Target, bacterial NAD(P)H-dependent oxidoreductase subunit E: MSKQFSKEKMDEYEEILTHFPNKKAALLPTLRLVEEEFGYVDTEGCKLVADLLGLSPAYVYGVLTFYTHYNREWHGR

Starting nanobody, numbered sequentially along its chain: EVQLVESGGGLVQAGGFLRLSCELRGSTLSTSIMAWFRQAPGKEREFVAGMFSSGMYVEFVKGRFTISRDNAKSTVYLQMSSLKPEDTAIYFCARVNGGARLRRTSGVDYWGRGTQVTVSS

Folding the sequences together gives this model.
């Protein structure tokens, strides 16, 4: 079943873009936005971020995996 | 070449329902970002609902219009319920170039011809 991305979060996303020089620079803030909306970022969430930023889903997934692994080890101490 | 073929418009009484269909030809629906816009006489086109390639969606007519898709049929739908006279407009299917402009006409790279929806009181 498809998930709804709220109008409010779409408004927040458009505001985020005004603060970054290009879409790729907004990758981590956009990932956090999607995580805030759904509580997590799964495969569908990665595709959403890729659509929003004009990036490949594989690139987004690679960054998410690296970021999550690195932060989990750091915080899990 | 990319083509959008709309169907399902018509005349309906207030409180009624319609389902609009838009077949995407010449491109893959599951990797496309799709939207519905509408234009009432004398007004600008306005965003109604859109769907990212992920299948996640955004709707502006909360609770009354629902966007969906069937990738096997290369078709996106707009299910319209509790229709009101102010919903009377030409409804356009659109393919959007990049999700940042999902809700904006400037983000549309392909438009359908439009299908008329008329809601009588």
């Amino acid at each position: 079943m498809s998930k709804q991305f709220s109008k409010e979060k779409m408004d927040e996303y458009e505001e985020i873009l005004t603060h970054f020089p290009n879409k790729k620079a907004a990758l981590l803030p956009t990932l956090r936005l999607v995580e805030e909306e759904f509580g997590y970022v799964d495969t569908e969430g990665c595709k959403l971020v890729a659509d929003l930023l004009g990036l490949s889903p594989a690139y987004v997934y690679g960054v998410l995996t690296f970021y999550t692994h690195y932060n989990r080890e750091w915080h899990g101490r | 070449e990319v083509q959008l073929v709309e169907s399902g418009g018509g005349l309906v009484q207030a409180g009624g329902f319609l389902r609009l269909s838009c077949e995407l030809r010449g491109s893959t629906l599951s990797t496309s970002i799709m939207a519905w816009f509408r234009q009432a006489p004398g007004k600008e086109r306005e965003f109604v609902a859109g769907m990212f390639s992920s299948g996640m969606y955004v709707e502006f007519v909360k609770g009354r219009f629902t966007i969906s898709r069937d990738n096997a049929k290369s078709t996106v739908y707009l299910q319209m319920s509790s229709l009101k006279p102010e919903d009377t407009a030409i409804y356009f299917c659109a393919r959007v170039n990049g999700g940042a402009r999902l809700r904006r006409t400037s983000g549309v790279d392909y438009w359908g011809r439009g299908t008329q929806v008329t809601v009588s009181s």

The target site is largely helical. Hydrophobic Met10, Phe38, Leu48 and Leu52 lie among charged residues, including Asp11, Glu14, Glu44, Lys47 and Asp51, alongside an N-terminal loop. The binder approaches mainly through CDR2 and CDR3. All structures here are predicted, and every outcome is computed from them rather than measured. Each variant is compared with the parent sequence, the best design so far.

## Variant 1: I33K+S54N

Our calculations indicate that I33K+S54N strongly disfavors complex formation. In the parent, binder Ile33 rests against target Asp51, and Ser54 against target Glu44 and Lys47. The variant cannot be placed reliably, and neither mutation can be singled out.

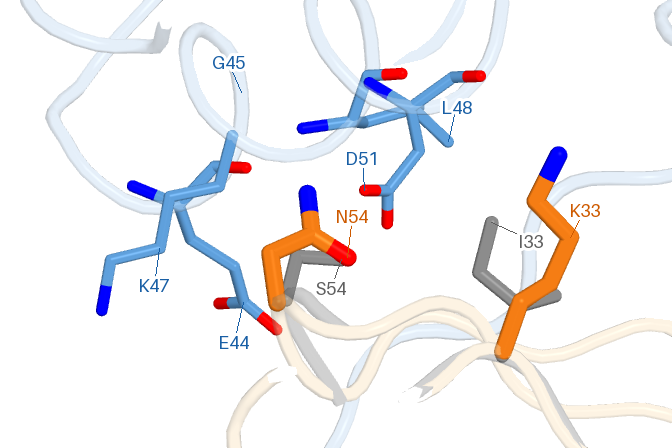
I33K+S54N on the parent's pose near target Glu44, Lys47 and Asp51, with old side chains gray, new ones orange and target residues blue. Only one of the repeated predictions is pictured each time, with dashes for its possible hydrogen bonds; the text follows the consensus of the predictions, so the two can differ.

## Variant 2: F52Y+G99P

With F52Y+G99P, the binder is predicted to bind much less avidly, and its position becomes uncertain. Binder Phe52 ordinarily meets target Met10, Leu48, Asp51 and Leu52, while Gly99 shares a backbone hydrogen bond with Asp51. A hydroxyl may suit that greasy patch poorly, and proline restricts the backbone and lacks an amide hydrogen.

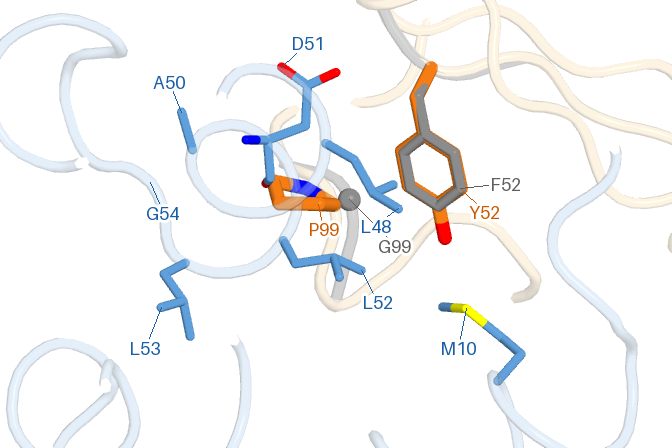
F52Y+G99P on the parent's pose near target Leu48, Asp51 and Leu52.

## Variant 3: M56F

Relative to the parent sequence, M56F greatly weakens the predicted association, leaving no dependable model. Binder Met56 nestles among target Lys3, Phe38, Glu44 and Leu48, where a rigid ring may fit less easily than a flexible chain.

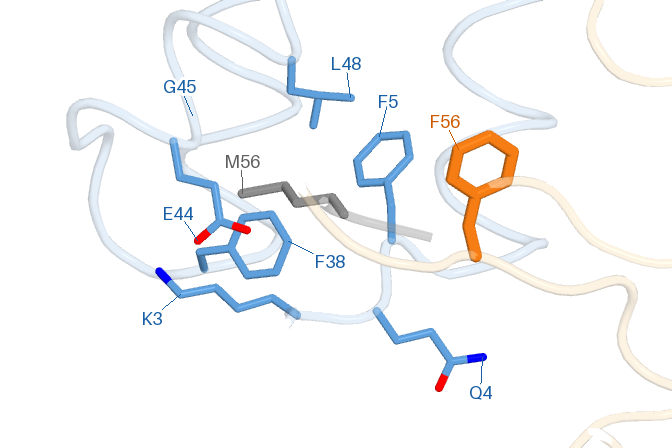
M56F on the parent's pose near target Lys3, Phe38 and Leu48.

## Variant 4: S54D

For S54D, the computed verdict is a severely impaired binder with no settled placement. Binder Ser54 lies against target Glu44 and Lys47. Aspartate could pair with the lysine, but its added bulk and the nearby glutamate probably count for more.

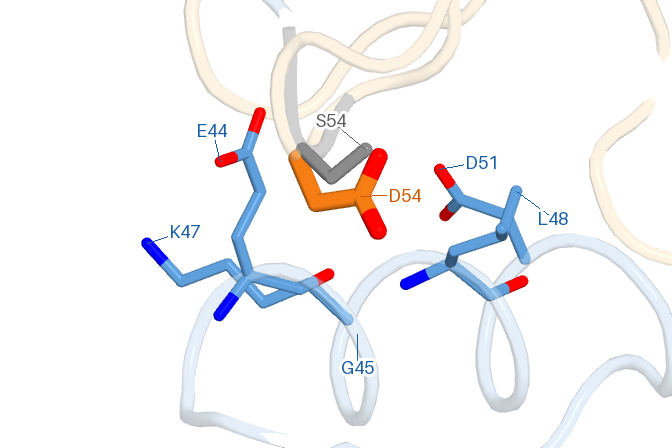
S54D on the parent's pose near target Glu44 and Lys47.

## Variant 5: S53T+L102F

The predicted consequence of S53T+L102F is strengthened binding. Binder Thr53 keeps serine's hydrogen bonds to target Asp51 and adds packing against it. In CDR3, Phe102 leans on target Met10, which leucine only grazed, although Ala100 loses contact with target Tyr13. Either gain could be responsible, and both mutations enter the parent sequence.

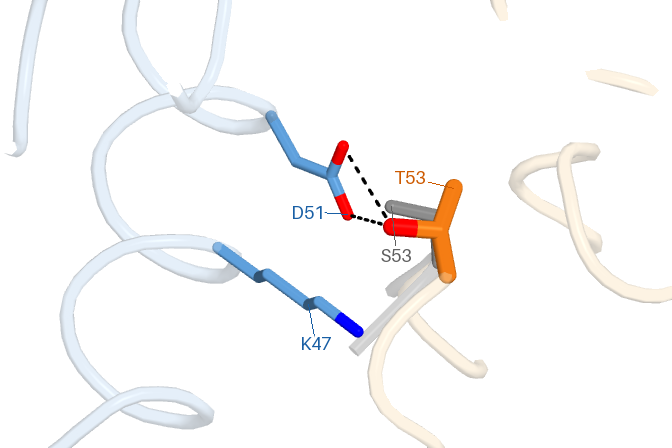
S53T beside target Lys47 and Asp51.

## Variant 6: M56R+E59D

Calculations indicate that M56R+E59D heavily disfavors the complex, which can no longer be modelled with confidence. Binder Glu59 only brushed target Gln4. The likelier cause is the charge Arg56 brings toward target Phe38, Leu48 and Lys3, though this pair cannot prove it.

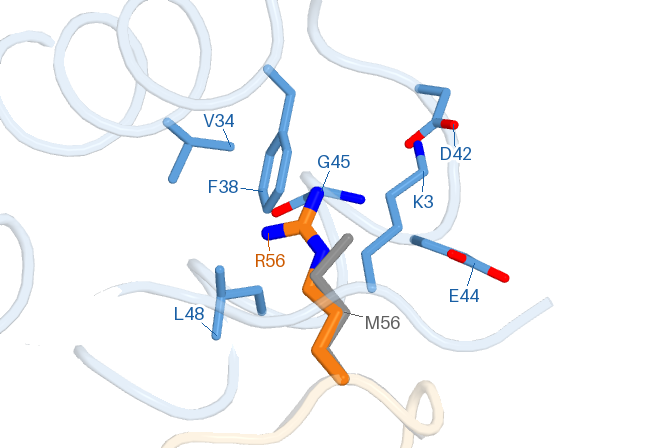
M56R on the parent's pose near target Lys3, Phe38 and Leu48.

## Variant 7: G99W

With G99W, the binder is expected to bind less avidly. In the current parent, binder Gly99 hydrogen-bonds through its backbone to target Lys23 and Asp51. Tryptophan loses both bonds and merely skims Asp51 and Leu52, suggesting that glycine lets the loop approach closely.

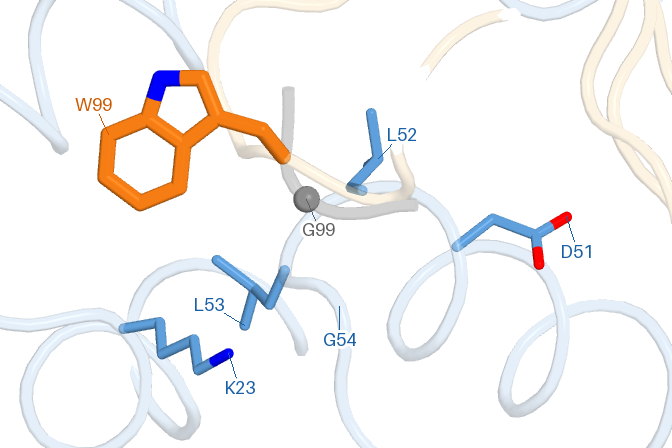
G99W near target Lys23, Asp51 and Leu52.

## Variant 8: S54Q

Compared with the parent, S54Q weakens the modelled association. Binder Gln54 still meets target Lys47 but gives up serine's contact with Glu44. Since glutamine is uncharged, size seems to matter here too.

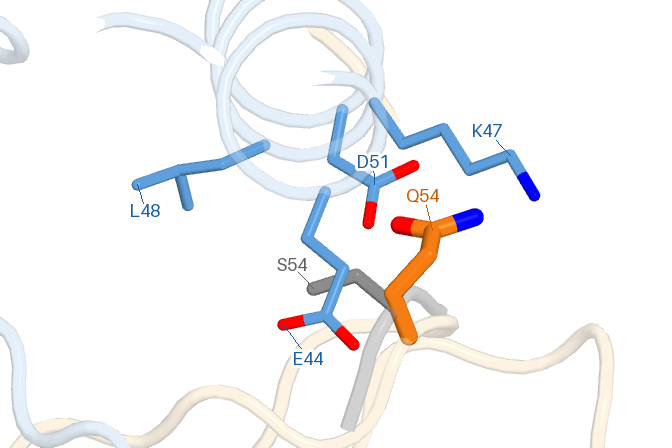
S54Q near target Glu44 and Lys47.

## Variant 9: M56F

On the updated parent, the computed verdict for M56F is again a badly impaired binder. No reliable arrangement replaces the fit of binder Met56 against target Lys3, Phe38, Glu44 and Leu48, so Thr53 and Phe102 do not rescue this mutation.

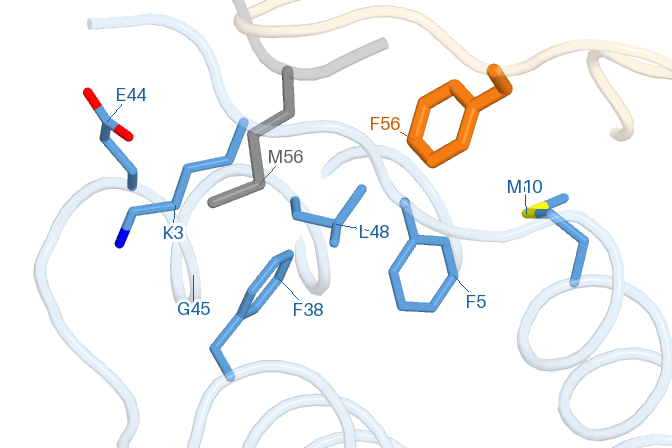
M56F on the parent's pose near target Phe38, Glu44 and Leu48.

## Variant 10: T53S+G98A

The predicted consequence of T53S+G98A is essentially preserved binding. Binder Ser53 retains the hydrogen bonds to target Asp51 without threonine's packing, and Ala98, like glycine, hardly reaches target Asp51 and Gly54. Binder Arg103 loses its salt bridge to target Glu14. Threonine's methyl thus looks dispensable, unless alanine compensates. The parent sequence is unchanged.

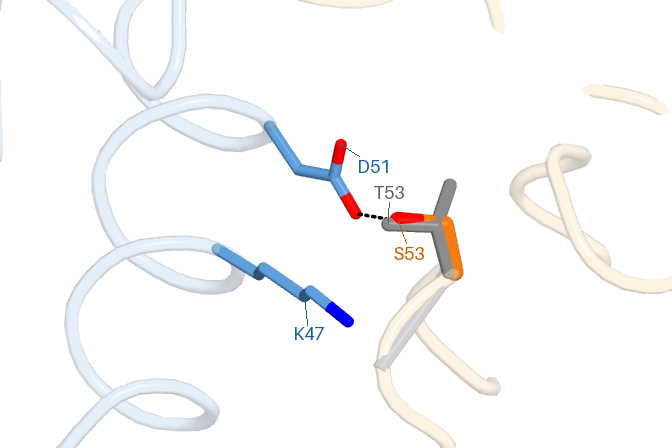
T53S beside target Lys47 and Asp51.

## Variant 11: S54E+A100E

Our calculations show S54E+A100E strongly disfavoring the complex, with no trustworthy placement. Binder Ala100 had only slight contact with target Lys23 and Leu52. Glu54 would bring bulk and negative charge beside target Glu44, consistent with the aspartate result, but Glu100 may contribute too.

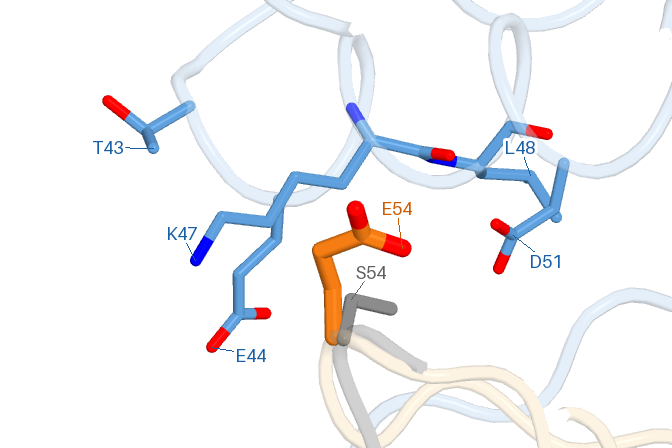
S54E on the parent's pose near target Glu44 and Lys47.

## Variant 12: Y57W

With Y57W, the binder is predicted to bind far more avidly. Like tyrosine, binder Trp57 lies against target Ser2 and Gln4 and makes backbone hydrogen bonds with Lys3 and Phe5, though it no longer packs against Lys3. Binder Phe60 gains target Met10, while Val58 leaves target Phe5. The broader ring may seat the N-terminal loop better, but the contacts alone do not explain so large a gain. Trp57 joins the parent sequence.

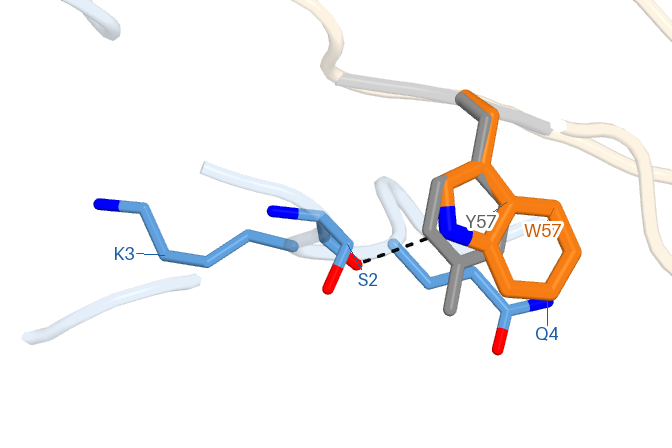
Y57W beside target Ser2, Lys3 and Gln4.

## Variant 13: F52L+M56F

Relative to the parent sequence, F52L+M56F sharply weakens the predicted association. Binder Phe52 touched target Leu48, Asp51 and Leu52, whereas leucine keeps only Leu52. Phe56 retains methionine's partners, but binder Ile33, Ser54 and Phe60 each lose a contact, despite gains at Val58 and Arg104. Both mutations may contribute.

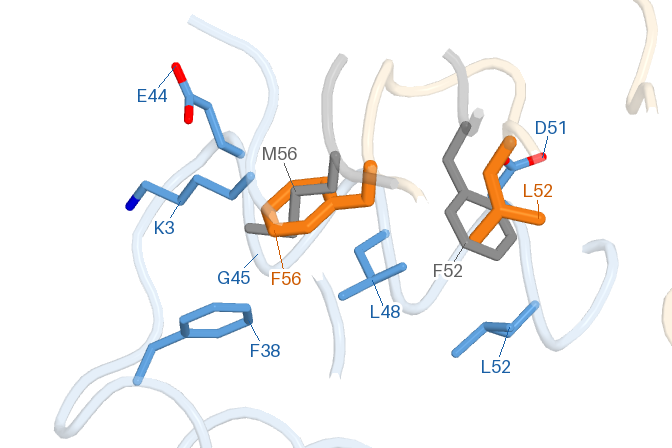
F52L+M56F near target Phe38, Leu48 and Leu52.

## Variant 14: V58E

For V58E, the computed verdict is a greatly impaired binder. Binder Glu58 touches target Met10 as valine did, while Arg103 replaces Phe60 against that methionine. Holding a carboxylate against a nonpolar side chain probably costs hydration with little in return.

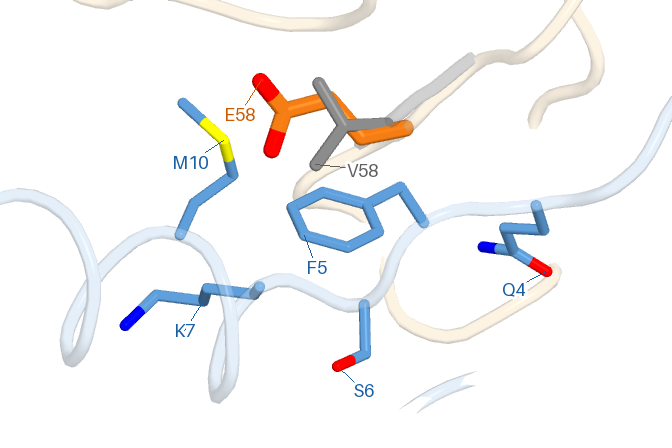
V58E near target Phe5, Lys7 and Met10.

## Variant 15: F52L+S54G

The predicted consequence of F52L+S54G is much weaker binding. Binder Leu52 keeps target Leu48 and Asp51 but loses the target's Leu52, and Gly54 only grazes target Glu44, Lys47 and Asp51. Both mutations thin the packing, and their effects cannot be separated.

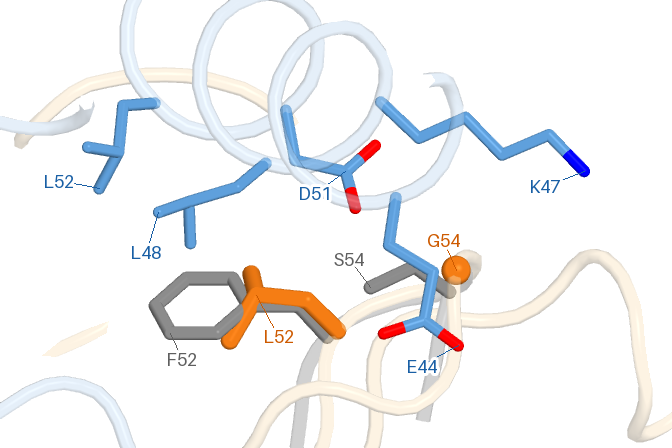
F52L+S54G near target Glu44, Lys47, Leu48 and Leu52.

## Variant 16: F52V

Calculations indicate that F52V strongly disfavors complex formation. Binder Val52 reaches target Leu48 and Asp51 but not Leu52. Binder Phe60 loses target Met10, and new contacts from Met56 and Val58 to the N-terminal loop do not compensate. This single mutation suggests that phenylalanine's reach across both leucines matters.

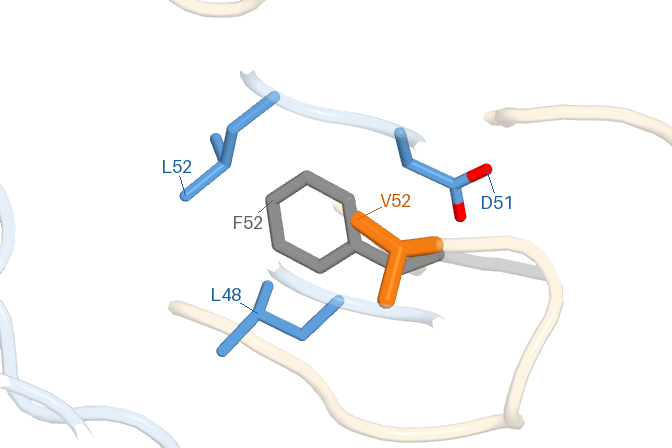
F52V near target Leu48, Asp51 and Leu52.

## What the target wants

The best design combines S53T+Y57W+L102F. It is predicted to bind far better than the start, with moderate confidence in the modelled interface.

Its sequence is: EVQLVESGGGLVQAGGFLRLSCELRGSTLSTSIMAWFRQAPGKEREFVAGMFTSGMWVEFVKGRFTISRDNAKSTVYLQMSSLKPEDTAIYFCARVNGGARFRRTSGVDYWGRGTQVTVSS

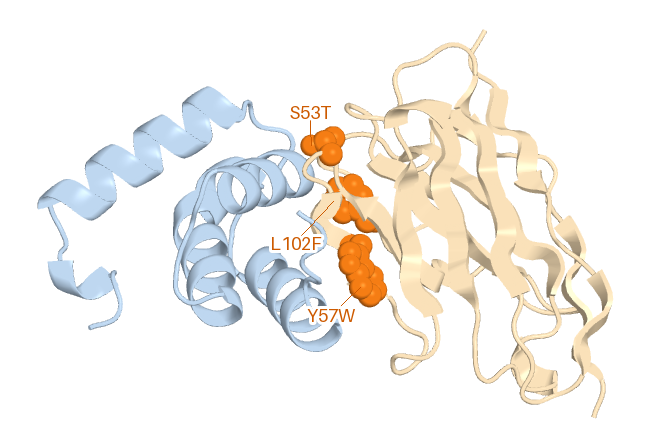
The final complex, with target pale blue, binder pale orange and side chains that differ from the start as orange spheres.

The predictions favor a hydrophobic core in CDR2: Phe52 spanning target Leu48 and Leu52, flexible Met56 beside target Phe38, and nonpolar Val58 against target Met10, which framework Phe60 also covers. Tryptophan is preferred to tyrosine at binder position 57, along the target's N-terminal loop.

Around that core, they favor small residues: threonine or serine at 53 to hydrogen-bond with target Asp51, serine at 54, and glycine at 99 for backbone bonds to target Lys23 and Asp51. In the final model, binder Phe102 rests on target Leu52, while Arg101 and Arg103 form salt bridges with target Glu14 and Asp11, respectively, though neither arginine is tested by mutation.

The predictions argue against shrinking binder Phe52, placing phenylalanine at 56, adding bulk at 54 or 99, and putting negative charge at 54 or 58.